Client: A tryptophan sits at the very end of my target, the bacterial UPF0102 protein A3F90_02670. Does my 70-residue minibinder reach it?

Target: MQTQKQVVGREGEEIAEDYLKKKGFRMVERNYRCRGGEVDLIALDRRVIVFVEVKARNDASFGSPLESVHRRKQQRMTRAALIFLSEHKLHHREARFDVVGISFTAGAPVVEHIQNAFEVAW

Starting binder: NEEEDEDPNSPKFQRGELKEFKKRAKKLRKELKKEAKASGYSLEEVLKSNPLFQMLKQAVEQYEAALAAQ

Here is the predicted structure of the unmutated complex.
Amino acid sequence: MQTQKQVVGREGEEIAEDYLKKKGFRMVERNYRCRGGEVDLIALDRRVIVFVEVKARNDASFGSPLESVHRRKQQRMTRAALIFLSEHKLHHREARFDVVGISFTAGAPVVEHIQNAFEVAW
Amino acid sequence: NEEEDEDPNSPKFQRGELKEFKKRAKKLRKELKKEAKASGYSLEEVLKSNPLFQMLKQAVEQYEAALAAQ
Repeated sequence: MQTQKQVVGREGEEIAEDYLKKKGFRMVERNYRCRGGEVDLIALDRRVIVFVEVKARNDASFGSPLESVHRRKQQRMTRAALIFLSEHKLHHREARFDVVGISFTAGAPVVEHIQNAFEVAW
Repeated sequence: NEEEDEDPNSPKFQRGELKEFKKRAKKLRKELKKEAKASGYSLEEVLKSNPLFQMLKQAVEQYEAALAAQ
């Protein structure tokens, strides 16, 4: 049985992917997992490899968008990025971490894209 | 060990990460040395400009510092 959070998260990832494609990103990977690491979406923004955290919420709360990516999650995304770049021989590419926030309020979903949302985390 | 991400501050977890990232950095350094030779750039220049190598070096330095502080 899926909770409302799980359904919103899954729909949010689809919305984020469509948003990024419309911005000209090429999608590379979804739900990448490795030992001790994970990334919701991996995309190309021209020559830059972009590791994306998708955040979906049911309200337009003005919480802390930057702090909403826990340090442990930042660490897991960083680890995944290092492994992904190494395994796929992408060592010549610049990389960055973005957040795509999706708010499911009373109207159509609202998308917010924060580029360079955090630096590598250890 | 399937629960190592529960305590990223443990010395055991940090030693494992240090070993893994050193191994990856060493492998990448060998590859970049070949590239430097082929391109005519010094190894120092190639290492300094390589985004992944700099990330791996930073990872190694951070884990070394964390273990030294134990």

Consultant: In the model, yes. Target Trp122 meets binder Phe21, Gln58, Ala59 and Gln62. The site also includes a target helix bearing Arg79, Leu82 and Glu87, and a loop bearing His91 and His92. Every structure and binding effect here is computed, not measured. Each step alters the parent, meaning the best design so far.

Client: What does Glu35Leu do, in the binder's first helix?

Consultant: Predicted affinity decreases. Glu35 hydrogen-bonds to target His91 and His92, which a leucine side chain cannot do. That loss is a plausible cause, though the variant cannot be placed reliably on the target.

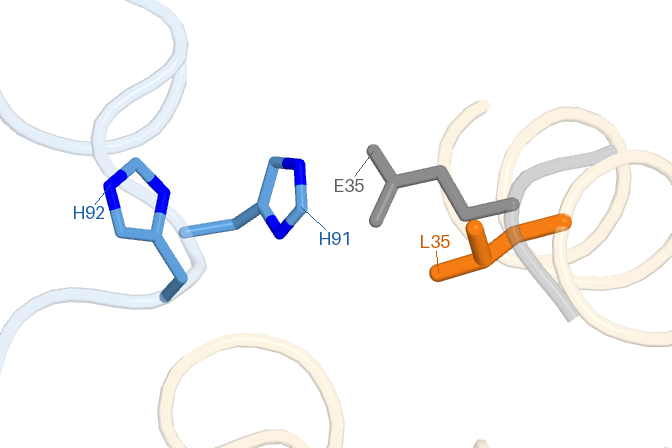
Glu35Leu beside target His91 and His92, with the old side chain gray, the new one orange and target residues blue. In every panel, a dashed line is a polar contact in that particular model; the text goes by what most predictions agree on, which may be fewer bonds.

Client: And Asp5Thr, in the binder's opening loop?

Consultant: Predicted affinity is about the same. Neither residue keeps a lasting contact with the target.

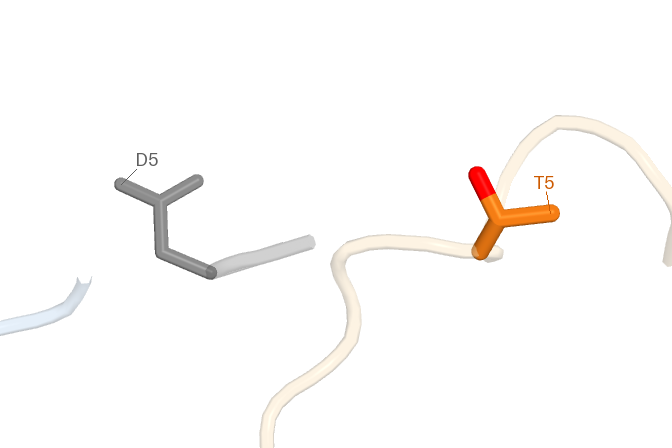
Asp5Thr, with the old binder overlaid on the new pose and no target residue nearby.

Client: What about Glu35Thr?

Consultant: It decreases predicted affinity. Threonine can form hydrogen bonds, but may be too short to reach the target histidines as glutamate does. The pose is again uncertain, so this is only an inference.

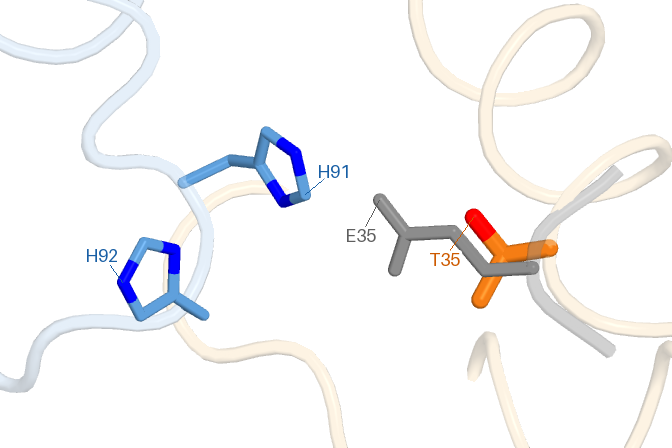
Glu35Thr with target His91 and His92.

Client: How does Arg24Ala fare, in the same helix?

Consultant: Predicted affinity decreases sharply. Arg24 lies against target Ile83 and forms a salt bridge with target Glu87. Alanine's lone methyl group probably leaves that surface uncovered, although there is no dependable pose to confirm it.

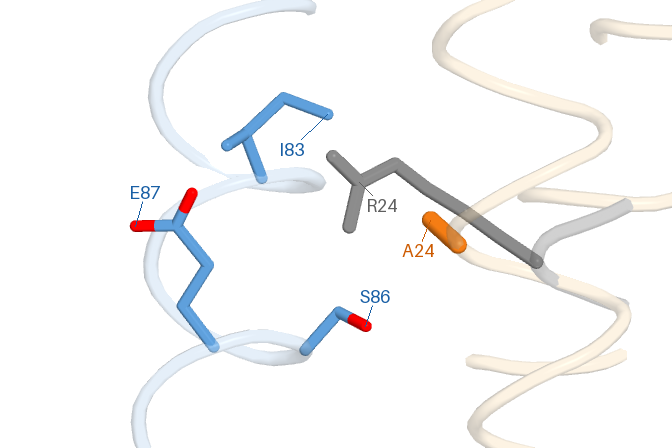
Arg24Ala with target Ile83, Ser86 and Glu87.

Client: What happens with Asn1Ser?

Consultant: Predicted affinity holds steady. This tip of the binder has no persistent target partner with either side chain.

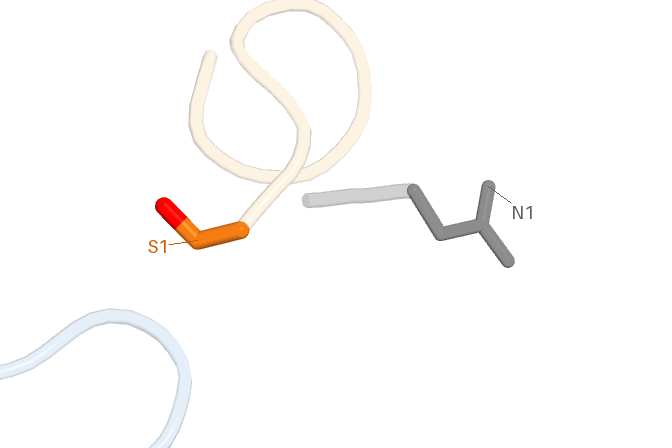
Asn1Ser, with the old binder superimposed on the new pose and no target residue in range.

Client: And Glu6Leu?

Consultant: There is little change in predicted affinity. A backbone hydrogen bond between this loop position and target Arg72 disappears, and leucine finds no stable contact, which suggests that the bond contributes little. The starting design is still the parent.

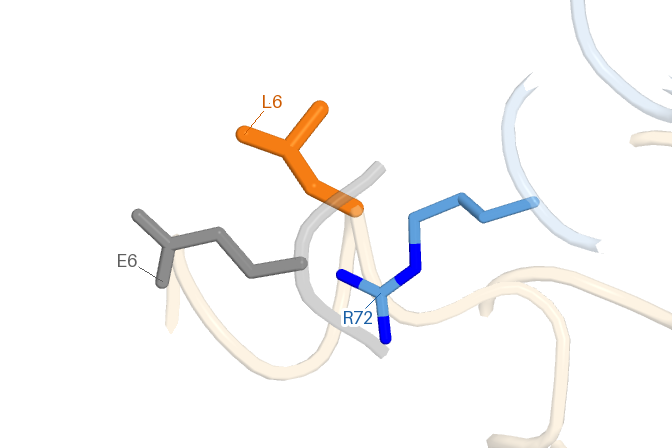
Glu6Leu with target Arg72.

Client: What of Gln62His, in the binder's third helix?

Consultant: Predicted affinity increases, and this design becomes the parent. Both glutamine and histidine rest against target Trp122. Since the partner is the same, the gain may come from a flat, rigid ring fitting the indole better than a flexible amide side chain does.

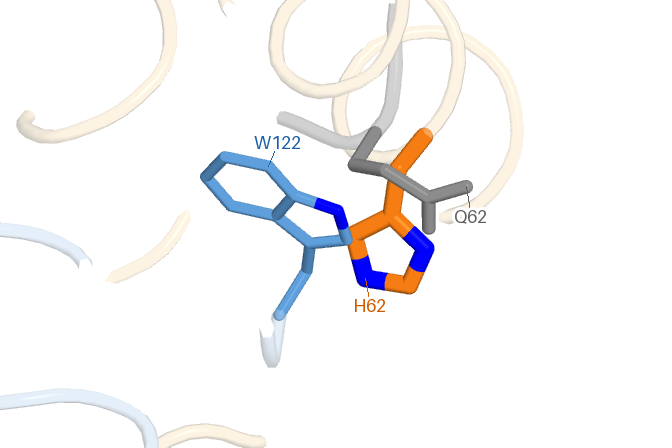
Gln62His with target Trp122.

Client: Back in the first helix, what does Leu32Tyr do?

Consultant: This step decreases predicted affinity and is dropped. Leucine only grazes target His91 and His92, whereas tyrosine presses against both and hydrogen-bonds to them. However, binder Glu35 loses its own hydrogen bonds to that pair, so tyrosine seems to displace a better partner.

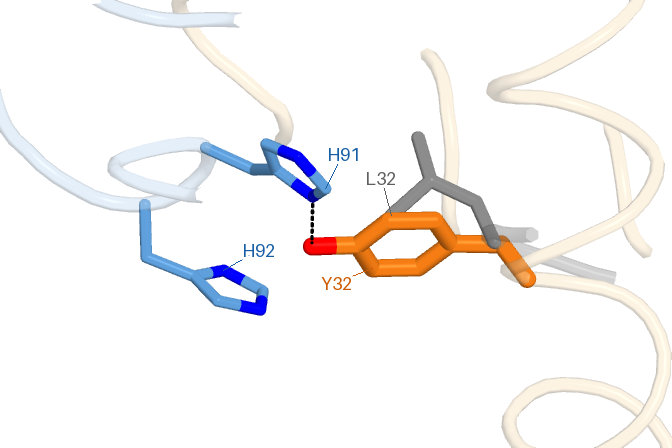
Leu32Tyr with target His91 and His92.

Client: How about Asp5Gln?

Consultant: Predicted affinity stays level. Removing the negative charge leaves this loop position as it was, without a regular target contact.

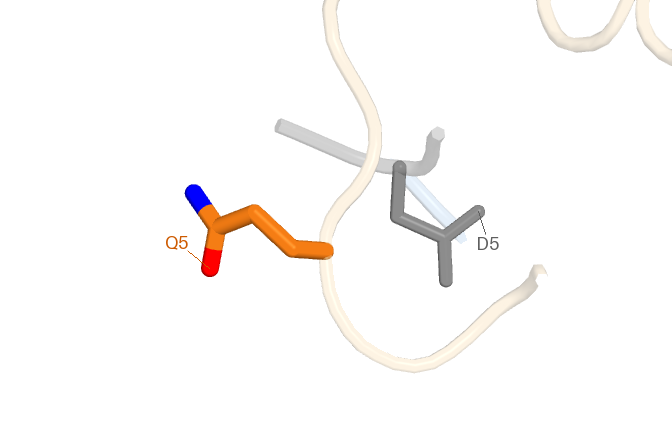
Asp5Gln, with the old binder laid over the new pose and no target residue close enough to show.

Client: And reversing a charge with Glu31Lys?

Consultant: That leaves predicted affinity essentially unchanged. From the first helix, glutamate only brushes target His91, while lysine lies against it. The fuller contact brings no evident benefit, so the parent still carries Gln62His alone.

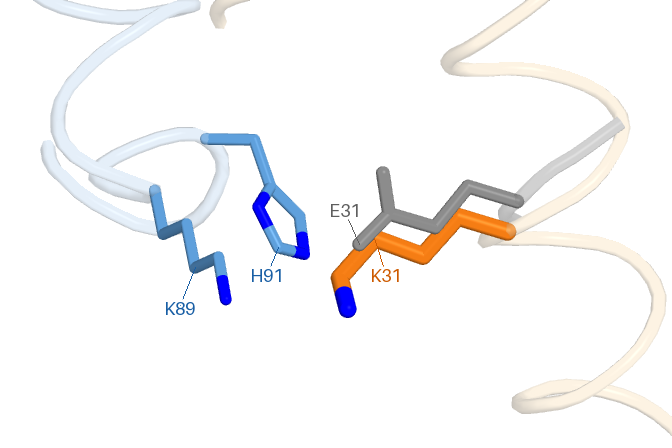
Glu31Lys with target Lys89 and His91.

Client: What does Arg24His do?

Consultant: Predicted affinity increases greatly, and the replacement joins Gln62His in the parent. Histidine gives up arginine's contact with target Ile83 and its salt bridge to Glu87, settling against target Ser86 instead. Elsewhere, binder Phe13 gains contacts with target Gly36 and Arg79, while binder Glu20 comes near target Glu87, a potentially repulsive pairing.

The compact ring may let the first helix seat better, outweighing those costs. Shortening alone cannot be the explanation, given how poorly alanine fares, so the position appears to need some bulk.

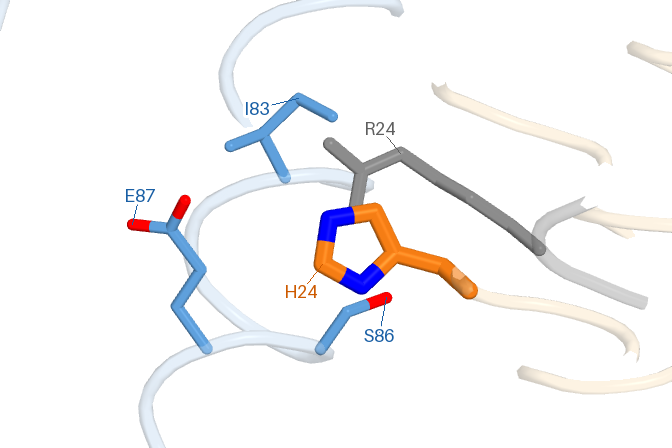
Arg24His with target Ile83, Ser86 and Glu87.

Client: What follows from Leu52Ala, in the third helix?

Consultant: A large decrease in predicted affinity, so leucine stays. Leu52 nestles against target Leu82, Leu85 and His91. Alanine keeps only His91, adding a hydrogen bond between their backbones. Binder His24, Asn50 and Pro51 pick up contacts, but binder Phe13 leaves target Gly36, and binder Glu17 loses the salt bridge to target Arg35 that it has in the parent. The likeliest cause is the loss of hydrophobic cover over the target leucines.

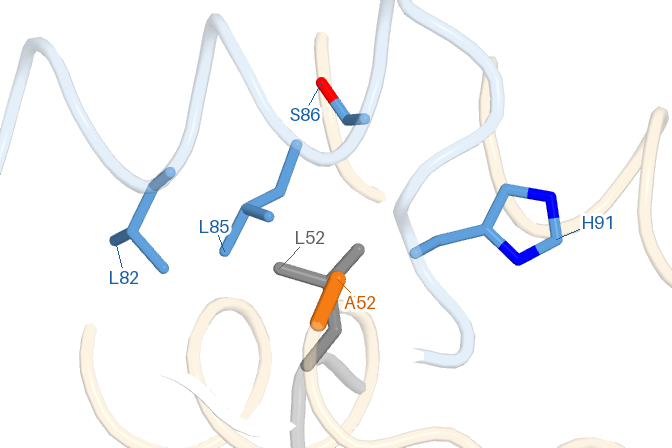
Leu52Ala with target Leu82, Leu85, Ser86 and His91.

Client: And Glu17Met, in the first helix?

Consultant: Predicted affinity is much the same, and the parent keeps glutamate. Methionine retains the contact with target Arg79 and lies along target Arg35 in place of the salt bridge. Arginine has a hydrocarbon stem as well as a charged tip, so nonpolar contact may make up for the lost charge pair.

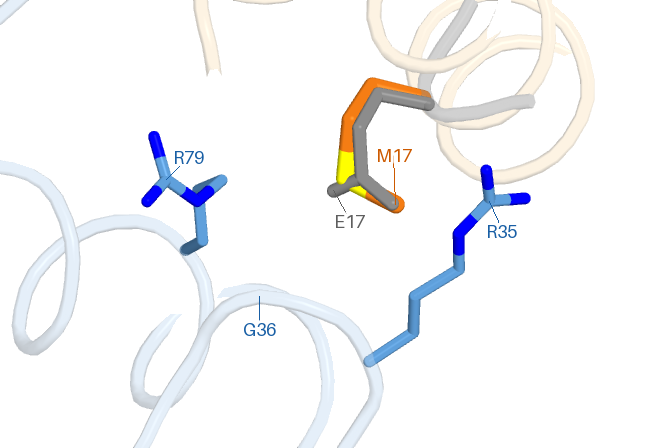
Glu17Met with target Arg35, Gly36 and Arg79.

Client: How does Glu3Arg fare, in the opening loop?

Consultant: Predicted affinity shows no real shift. Glu3 has no settled partner, while arginine touches target Arg35 and hydrogen-bonds to its backbone. It also brings two positive charges together, which may cancel any gain. The replacement is not kept.

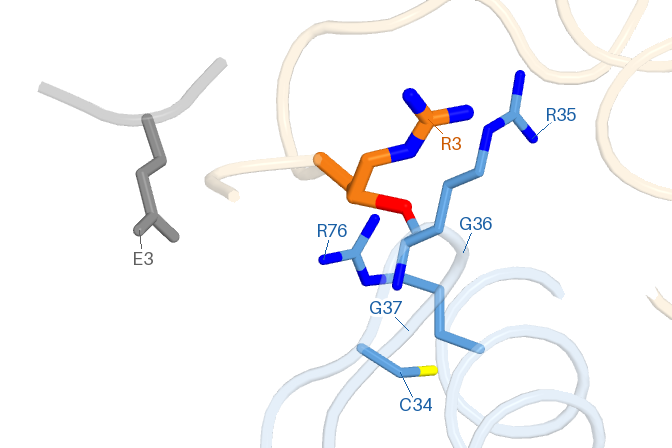
Glu3Arg near target Cys34, Arg35, Gly36, Gly37 and Arg76, with the old binder overlaid on the new pose.

Client: What about Glu3Lys?

Consultant: Again, predicted affinity is about level. Lysine, like glutamate, makes no sustained target contact, and the parent stands.

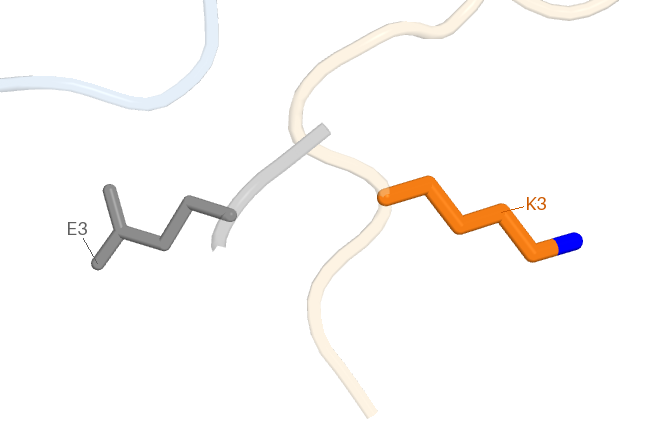
Glu3Lys, with the old binder superimposed on the new pose and no target residue nearby.

Client: And Gly16Asp, in the first helix?

Consultant: Predicted affinity decreases, so glycine remains. Gly16 hardly reaches target Arg35, whereas aspartate sits against it and forms a salt bridge. Meanwhile, binder Glu17 loses its bridge to that arginine. The exchange does not fully explain the decrease, because Glu17Met also loses that bridge with no clear penalty.

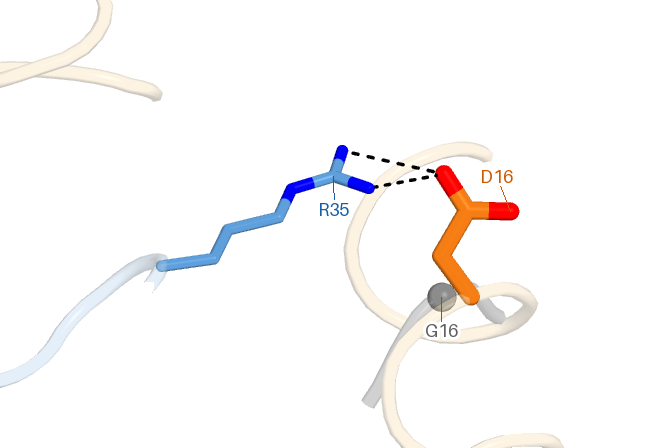
Gly16Asp with target Arg35.

Client: Which design comes out best overall?

Consultant: The one carrying Arg24His and Gln62His. Its predicted affinity is far above that of the starting binder, and its interface is modelled with confidence.

Final binder: NEEEDEDPNSPKFQRGELKEFKKHAKKLRKELKKEAKASGYSLEEVLKSNPLFQMLKQAVEHYEAALAAQ

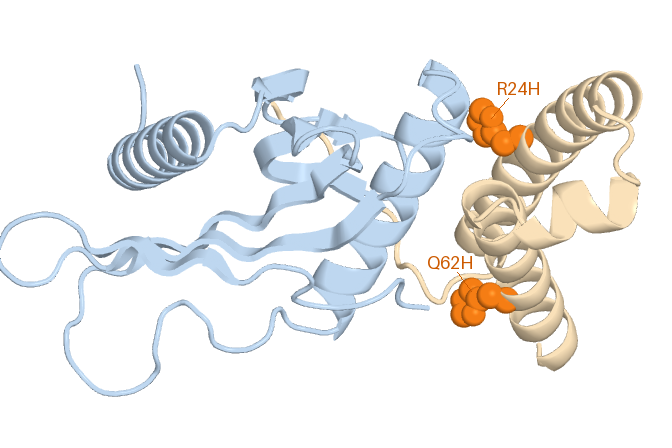
The final complex, with the target pale blue, the binder pale orange and the side chains from Arg24His and Gln62His as orange spheres.

Client: So what does this target want from a binder?

Consultant: The predictions favor a hydrophobic center with polar partners around it. At binder position 52, they favor a substantial nonpolar side chain, leucine, over target Leu82 and Leu85. Binder Phe21, Met55 and Leu56 also gather around target Leu82, though no step tests them. Histidine is the best residue tried at binder position 24, against target Ser86, and at position 62, against target Trp122. Position 35 does best with glutamate reaching target His91 and His92, while position 17 accepts glutamate or methionine beside target Arg35 and Arg79.

The replacements tried in the opening loop make little predicted difference. The things to avoid are cutting binder positions 24 or 52 down to alanine, putting leucine or threonine at 35, and adding side chains, such as Tyr32 or Asp16, that take over a target partner already held by a neighboring binder residue.